The target is an HxlR family transcriptional regulator from Chitinophaga.

Target sequence: MYQKKIPEVLDCGIAVAVKVIGGKWKAWIIDCIRRGVARPSAIHREMEVVNPRIINLHLKELEEMGIVYKEIFAEVPARVEYRLTTVGRSLLPVINVLEQWGNENKEYVNGHHAEYILGNN

Starting antibody Fv, numbered sequentially along each chain: VH: EVQLVESGGGLVQPGRSLRLSCTASGFTFSDYTMSWVRQAPGKGLEWVAEITTKADGLHTEYAESVKGRFTISRDDSKSIVYLQMNSLRTEDTALYYCTRESSIYIESVGITTLAMDVWGKGTTVTVSS VL: DIQMTQSPSSVSASVGDRVTITCRASQSIRRFLNWYQQKPGKAPKLLIYAASYLQSGVPSRFSGSGSGTDFTLTISSLQPEDFASYFCQQDYEFPLTFGGGTKVEME

This is the structural model for those sequences.
Amino acid sequence: MYQKKIPEVLDCGIAVAVKVIGGKWKAWIIDCIRRGVARPSAIHREMEVVNPRIINLHLKELEEMGIVYKEIFAEVPARVEYRLTTVGRSLLPVINVLEQWGNENKEYVNGHHAEYILGNN
Amino acid sequence: EVQLVESGGGLVQPGRSLRLSCTASGFTFSDYTMSWVRQAPGKGLEWVAEITTKADGLHTEYAESVKGRFTISRDDSKSIVYLQMNSLRTEDTALYYCTRESSIYIESVGITTLAMDVWGKGTTVTVSS
Amino acid sequence: DIQMTQSPSSVSASVGDRVTITCRASQSIRRFLNWYQQKPGKAPKLLIYAASYLQSGVPSRFSGSGSGTDFTLTISSLQPEDFASYFCQQDYEFPLTFGGGTKVEME
């Protein structure tokens, strides 16, 4: 009989949320999909500063976590669109708060980083 | 010192199998996507396979020429990436490099890109009757 | 699959020469192109990423340019250690693909 695996910090709600929307790109991808930017190529254009392979990896991760799903339309060539699941839609209030905070503080945060890099302080 | 060391190459007959290993040191192996790239004698470079991190879901991708025959895997506890090569063919003869793929952020323009920034010295696989 | 066409396949040059290598993608890869240097008997080494950004430790005589489908690697004043093969590689989509290489030789 194997020893019980030591639980990860996944019981912490912040750790769970960070796993889903953490990093630079996942929250941005979810925001694209909620706004109707749902085709892989359209998401790639929206996020053009990011290598498409990185975007596609994160779409796959979000799908595996049950946050998004693919809808495949029988066309020639086949059309793929991403949709939010019920759980995925429940993240939208969290993303709204993150966006609001970011917009309110981006000049402060960006200004401090630039001053640190340039050494103007 | 960041280092990748491949092993497991050799001379084998067509149809046989071989398993390559790549041992990583000097960096946090579990944070990086790992790849295999091969170079036939006197030829250019051909990407073979990659495997993402556990955090990213251990996703794999393969060149069409090896799909269904080769399997890439990793053991993060040992800092090793493997390439299981089945149904070997003479055209698989090459020097096989293990590579580390890094995500590179270019702050001045806000671009994020990918590159193979660390390479091993390679291990030779010869498939001949 | 995105095909990467490198030219020339080889060039004979002397120390001090300006060497230009071109790489063409079969479809737009925007700026997601890397350049690698491979000296005889050695593993490849990353020189340039994102078409034009030098990897740490790469001398400033190396430069890259281009976007979309047409890319250029330039060595402004060839040094003895620069005699090597050079490969471009698109990092835009799977399968990852390399150019056929350009061998820079003495004389």
């Amino acid at each position: 009989m194997y020893q019980k695996k030591i639980p990860e910090v996944l019981d912490c709600g912040i750790a769970v949320a960070v796993k889903v929307i953490g990093g630079k790109w996942k929250a941005w991808i979810i925001d694209c999909i909620r706004r109707g930017v749902a085709r892989p190529s359209a998401i790639h254009r929206e996020m053009e500063v990011v290598n498409p392979r990185i975007i596609n990896l994160h779409l796959k991760e979000l799908e595996e976590m049950g946050i998004v799903y693919k809808e495949i339309f029988a066309e020639v060539p086949a059309r793929v669109e991403y949709r939010l699941t019920t759980v995925g839609r429940s993240l939208l209030p969290v993303i709204n708060v993150l966006e609001q905070w970011g917009n309110e503080n981006k000049e402060y945060v960006n200004g401090h980083h630039a001053e640190y890099i340039l050494g103007n302080n | 010192e960041v280092q990748l060391v491949e092993s497991g190459g050799g001379l084998v007959q067509p149809g046989r199998s071989l398993r390559l290993s790549c041992t990583a040191s000097g960096f946090t192996f579990s944070d990086y996507t790992m790849s295999w790239v091969r170079q036939a004698p006197g030829k250019g470079l051909e990407w073979v396979a990659e495997i993402t991190t556990k955090a990213d879901g251990l996703h794999t991708e393969y060149a069409e020429s090896v799909k269904g025959r080769f399997t890439i895997s990793r053991d993060d506890s040992k800092s090793i990436v493997y390439l299981q090569m089945n149904s070997l063919r003479t055209e698989d003869t090459a020097l096989y490099y293990c590579t580390r793929e890094s995500s590179i952020y270019i702050e001045s323009v806000g671009i994020t890109t990918l590159a193979m920034d660390v390479w091993g010295k390679g291990t030779t696989v010869t498939v001949s009757s | 699959d995105i095909q990467m066409t490198q030219s020339p396949s080889s060039v004979s040059a002397s120390v001090g020469d300006r060497v230009t290598i071109t790489c063409r993608a079969s479809q737009s890869i925007r700026r997601f192109l890397n350049w690698y240097q491979q000296k005889p008997g050695k593993a490849p080494k990353l020189l340039i990423y994102a078409a034009s950004y030098l990897q740490s430790g790469v001398p400033s005589r190396f430069s890259g340019s281009g976007s979309g489908t047409d890319f250029t690697l330039t060595i402004s004043s060839l040094q003895p250690e620069d005699f090597a093969s050079y490969f471009c590689q698109q990092d835009y989509e799977f399968p990852l693909t390399f150019g056929g290489g350009t061998k820079v030789e003495m004389e």

All structures and outcomes here are computed rather than measured, with effects on binding inferred from scoring predicted complexes.

## Variant 1: VL 30

Histidine in place of VL Arg30 scores level with the starting design, which remains the incumbent. The CDR-L1 arginine lies against target Glu48, and histidine keeps that contact while adding a hydrogen bond. The new bond may simply offset the loss of positive charge near the glutamate.

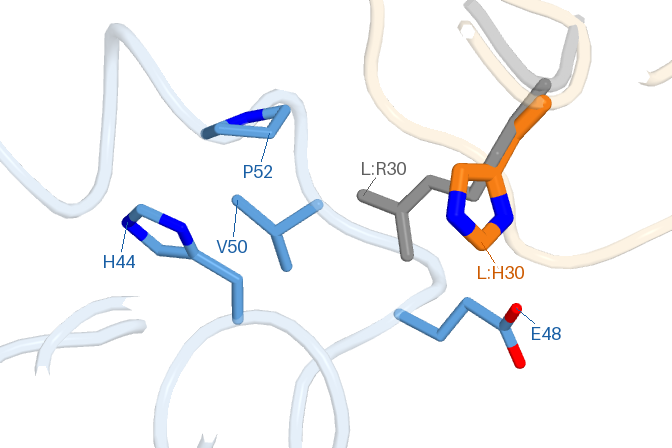
Histidine (orange) in place of VL Arg30 (gray), with target His44, Glu48, Val50 and Pro52 (blue). Dashes in these pictures mark polar contacts in a single prediction; the description keeps to bonds found in a majority of the models.

## Variant 2: VH 111

Valine in place of VH Ile111 makes no appreciable difference and is not kept. Either side chain in this CDR-H3 position rests on target Val49, so isoleucine's extra carbon seems dispensable. Elsewhere, VL Arg30 gains a hydrogen bond to the backbone of target His44, without evident benefit.

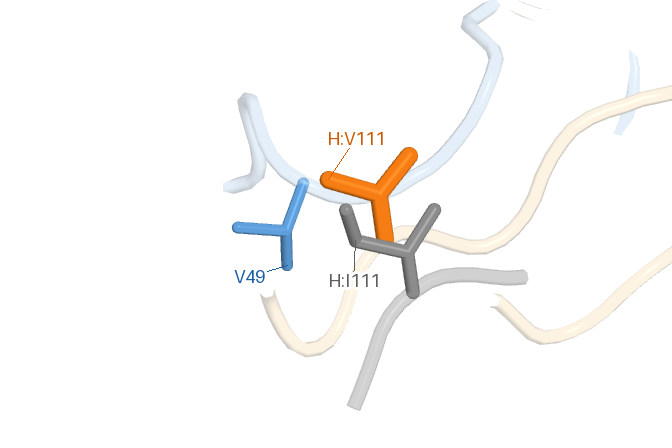
Valine in place of VH Ile111, with target Val49.

## Variant 3: VL 91 and 94

Threonine in place of VL Asp91, together with arginine in place of VL Phe94, is inferior by the score. In the incumbent's CDR-L3, Asp91 hydrogen-bonds to target Asn51 and forms a salt bridge with target Arg53, which Phe94 also contacts. The variant cannot be placed reliably on the target. Repulsion between the arginines is plausible, but the two swaps cannot be judged separately.

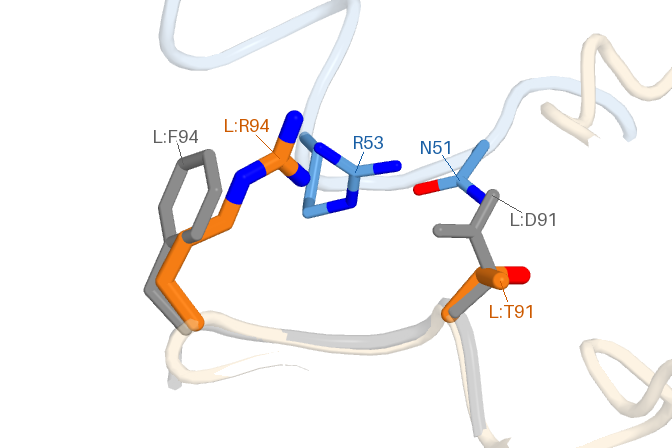
Threonine in place of VL Asp91 and arginine in place of VL Phe94, laid onto the incumbent's pose, with target Asn51 and Arg53.

## Variant 4: VL 96

With phenylalanine in place of VL Leu96, the design scores as inferior to the incumbent. Leucine sits against target Arg53, whereas the variant's pose is uncertain. The larger, rigid ring may not fit beside the arginine.

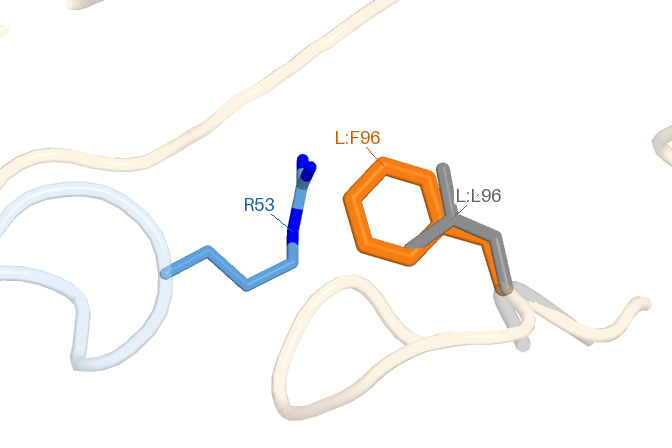
Phenylalanine in place of VL Leu96, with target Arg53.

## Variant 5: VH 56

Histidine in place of VH Asp56 is superior by the score, and this variant becomes the incumbent. The CDR-H2 aspartate touches target Leu57 but holds a negative charge close to target Glu61. Histidine contacts both and hydrogen-bonds to the glutamate, so the gain probably comes from turning repulsion into attraction. Meanwhile, VL Arg30 gains a hydrogen bond to the backbone of target His44, and VL Asp91 loses its backbone bond to target Arg53.

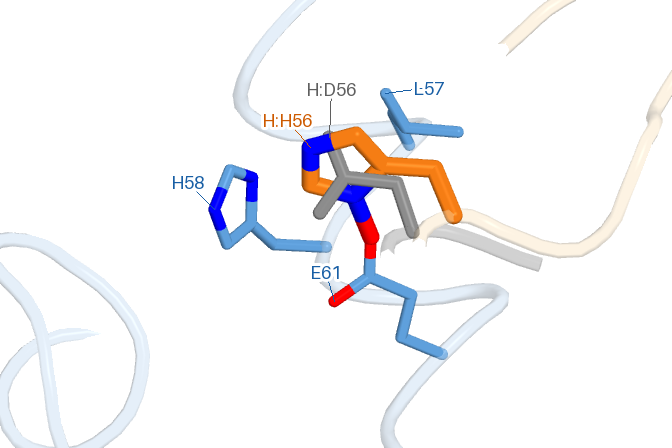
Histidine in place of VH Asp56, with target Leu57, His58 and Glu61.

## Variant 6: VH 57 and 101

Combining methionine in place of VH Gly57 with aspartate in place of VH Glu101 gives an inferior score. Methionine reaches target Glu61 and Met65, where glycine makes no consistent contact, and VH His59 gains packing against target Glu64. The shorter aspartate, however, gives up the salt bridge to target Arg53. That loss may outweigh the added packing, although replacing a flexible glycine could also carry a cost.

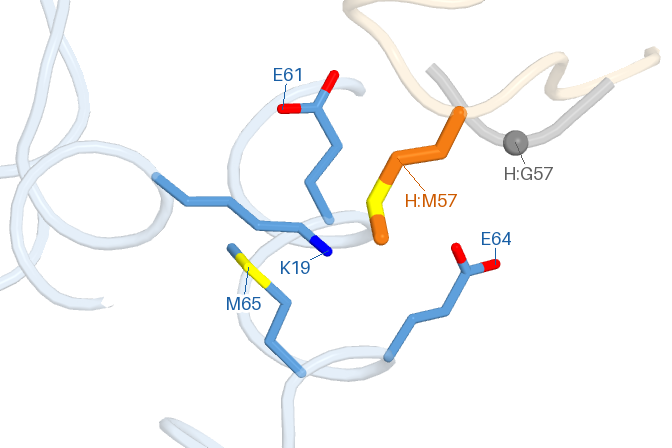
Methionine in place of VH Gly57, with target Lys19, Glu61, Glu64 and Met65.

## Variant 7: VL 96

Aspartate in place of VL Leu96 is inferior by the score. It trades leucine's packing against target Arg53 for a salt bridge. That arginine already pairs with VH Glu50 and Glu101, so another acid may crowd like charges and be costly to bury. Taken with the phenylalanine result, this suggests a preference for a medium-sized nonpolar side chain.

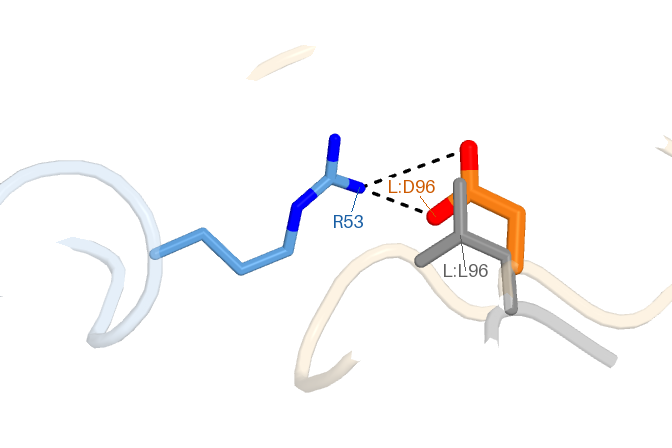
Aspartate in place of VL Leu96, with target Arg53.

## Variant 8: VL 91

Tyrosine in place of VL Asp91 scores as far inferior to the incumbent. Aspartate holds target Asn51 through both backbone and side-chain hydrogen bonds, while the variant yields no trustworthy pose. A bulky ring probably has too little room in this polar site.

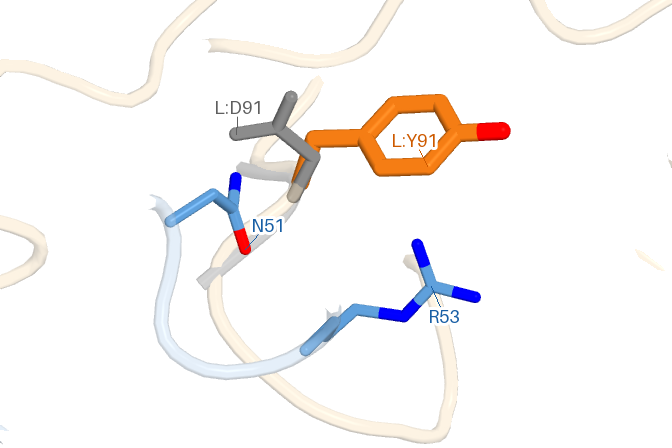
Tyrosine in place of VL Asp91, with target Asn51 and Arg53.

## Variant 9: VH 103

Aspartate in place of VH Ser103 leaves the score essentially unchanged, and the incumbent stands. Both residues only graze target Ile54, and the charge added to CDR-H3 finds no partner on the target.

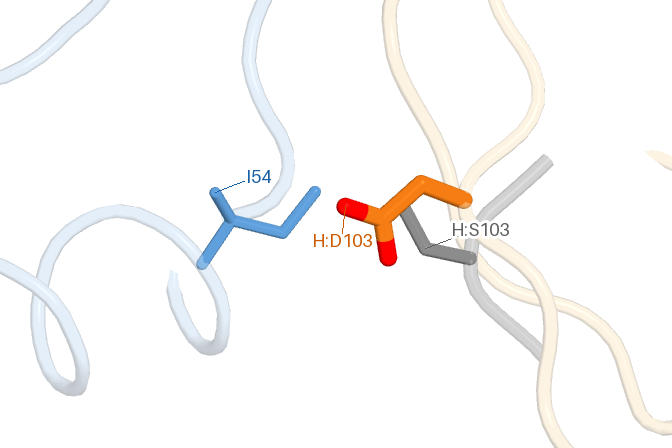
Aspartate in place of VH Ser103, with target Ile54.

## Variant 10: VL 93

With aspartate in place of VL Glu93, the variant roughly ties the incumbent and is set aside. Neither acid has more than marginal contact with target Arg53, so shortening the side chain while keeping its charge probably disturbs little.

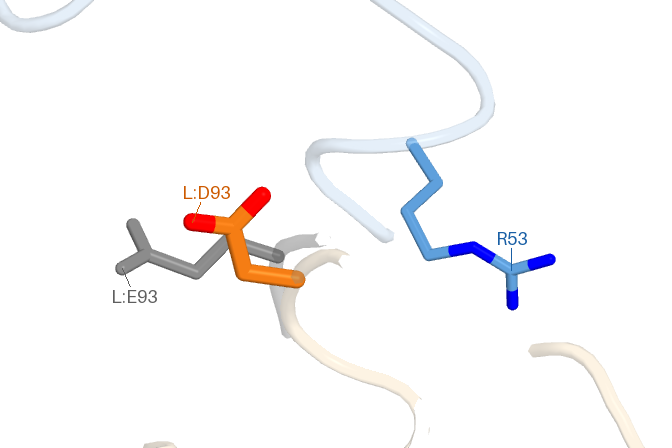
Aspartate in place of VL Glu93, with target Arg53.

## Variant 11: VH 55 and VL 32

Valine in place of VH Ala55 and leucine in place of VL Phe32 are together far inferior by the score. In the incumbent, the alanine merely brushes target Glu61, whereas the CDR-L1 phenylalanine covers target Val50, Asn51 and Pro52. No dependable pose emerges for the variant. Losing the ring is the likelier cause, but this pair alone cannot establish that.

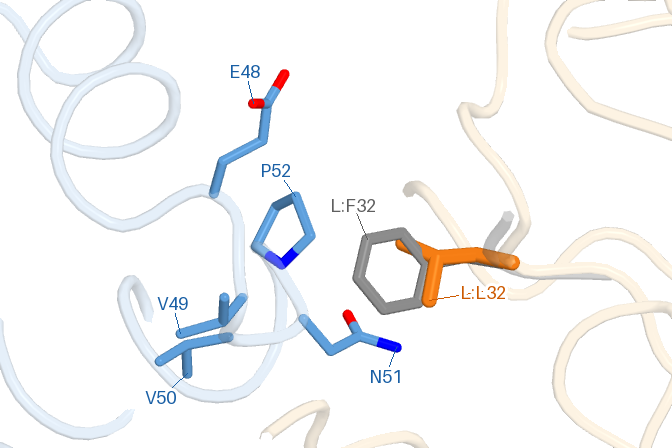
Leucine in place of VL Phe32, with target Glu48 through Pro52.

## Variant 12: VL 91

Asparagine in place of VL Asp91 is on a par with the incumbent, so aspartate stays. The backbone hydrogen bond to target Asn51 survives, while the side-chain bond disappears. Set against the tyrosine result, this suggests that compact shape matters more here than negative charge.

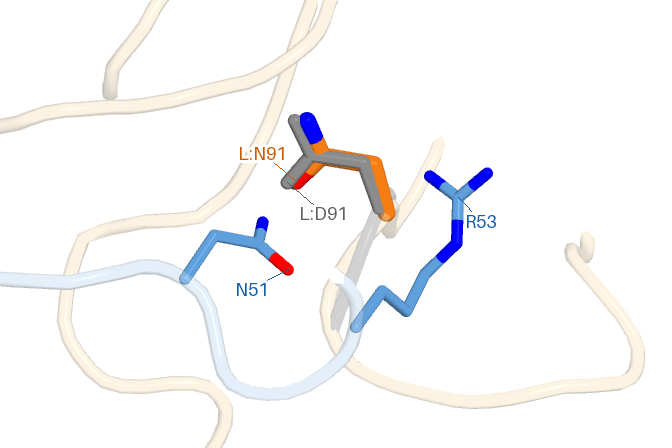
Asparagine in place of VL Asp91, with target Asn51 and Arg53.

## Variant 13: VH 112

Aspartate in place of VH Thr112 earns a superior score and is carried forward. The CDR-H3 threonine lies against target Trp25 and Ile54 and makes backbone-to-backbone hydrogen bonds with target Val49 and Asn51. Aspartate preserves all of this, adding a salt bridge to target Lys24 and a hydrogen bond to Trp25. A carboxylate suits both the lysine's charge and the indole NH, which likely explains the gain.

Elsewhere, VH Tyr105 settles against target Lys24 and Trp25, and VL Asp91 regains its backbone bond to target Arg53. VH Leu114 loses contact with target Asn51.

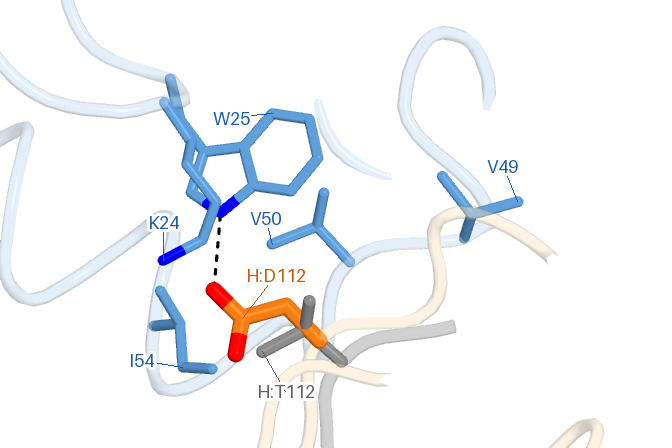
Aspartate in place of VH Thr112, with target Lys24, Trp25, Val49, Val50 and Ile54.

## Variant 14: VL 32

Arginine in place of VL Phe32 makes the design far inferior by the score. Phenylalanine offers a broad nonpolar face to target Val50, Asn51 and Pro52. A flexible, charged side chain is probably a poor substitute, though the variant's pose is too uncertain to show what it does.

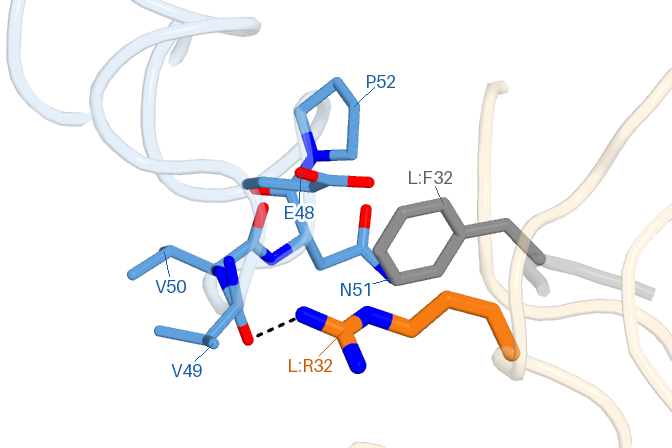
Arginine in place of VL Phe32, with target Glu48 through Pro52.

## Variant 15: VH 56 and VL 92

Serine in place of VH His56, paired with alanine in place of VL Tyr92, is superior by the score, and both swaps enter the incumbent. Serine retains histidine's contacts with target Leu57 and Glu61, including the hydrogen bond. Alanine gives up tyrosine's packing against target Pro52 and only skims that region, while VH Leu114 recovers contact with target Asn51. These contacts do not clearly explain the gain, and neither swap can be credited alone.

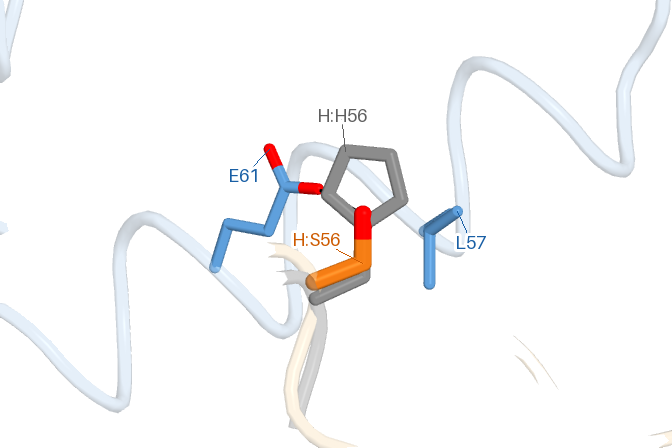
Serine in place of VH His56, with target Leu57 and Glu61.

## Variant 16: VL 32

Leucine in place of VL Phe32, this time alone, scores as far inferior. Leucine still reaches target Asn51 and Pro52 but misses Val50. Nearby, VL Arg30 picks up contact with target Pro52 and loses its bond to the backbone of target His44. Hydrophobicity alone appears insufficient without the ring's breadth, and this swap could account for the outcome of variant 11.

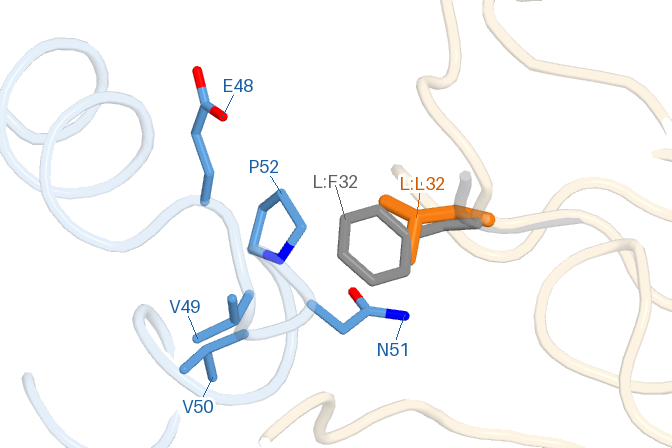
Leucine in place of VL Phe32, with target Glu48 through Pro52.

## What the predictions favor

Variant 15 is the best overall and far superior to the start by the score, with moderate confidence in its predicted interface. It carries serine in place of VH Asp56, aspartate in place of VH Thr112 and alanine in place of VL Tyr92.

Final sequence: VH: EVQLVESGGGLVQPGRSLRLSCTASGFTFSDYTMSWVRQAPGKGLEWVAEITTKASGLHTEYAESVKGRFTISRDDSKSIVYLQMNSLRTEDTALYYCTRESSIYIESVGIDTLAMDVWGKGTTVTVSS VL: DIQMTQSPSSVSASVGDRVTITCRASQSIRRFLNWYQQKPGKAPKLLIYAASYLQSGVPSRFSGSGSGTDFTLTISSLQPEDFASYFCQQDAEFPLTFGGGTKVEME

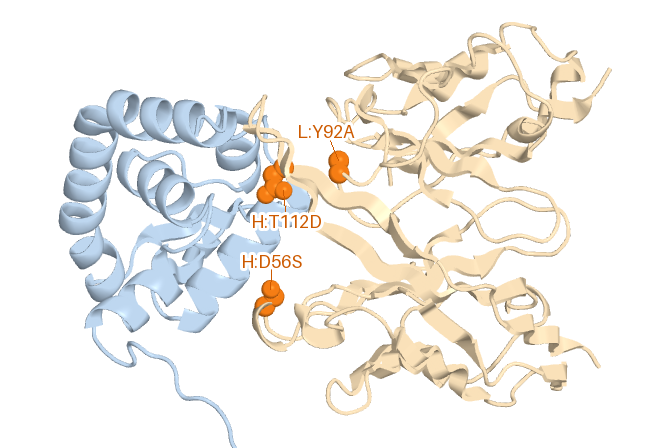
The whole final complex, with the target pale blue, the binder pale orange and side chains that differ from the start as orange spheres.

The modelled interface centres on target Val49 through Ile54. The predictions favor surrounding target Arg53 with salt bridges from VH Glu50 and Glu101 and nonpolar packing from VH Leu114, VL Phe94 and VL Leu96. Alongside these, they favor phenylalanine at VL 32 to span target Val50 through Pro52, and a compact aspartate or asparagine at VL 91 beside target Asn51.

On the flanks, predicted binding benefits from aspartate at VH 112, facing target Lys24 and Trp25, and from a hydrogen-bond donor such as serine or histidine at VH 56, facing target Glu61. VL 92 does not appear to need a ring, and the swaps tried at VL 30, VL 93, VH 103 and VH 111 matter little.

The predictions argue against an acid at VH 56, leucine or arginine at VL 32, tyrosine at VL 91, and phenylalanine or aspartate at VL 96, even though that aspartate adds a salt bridge.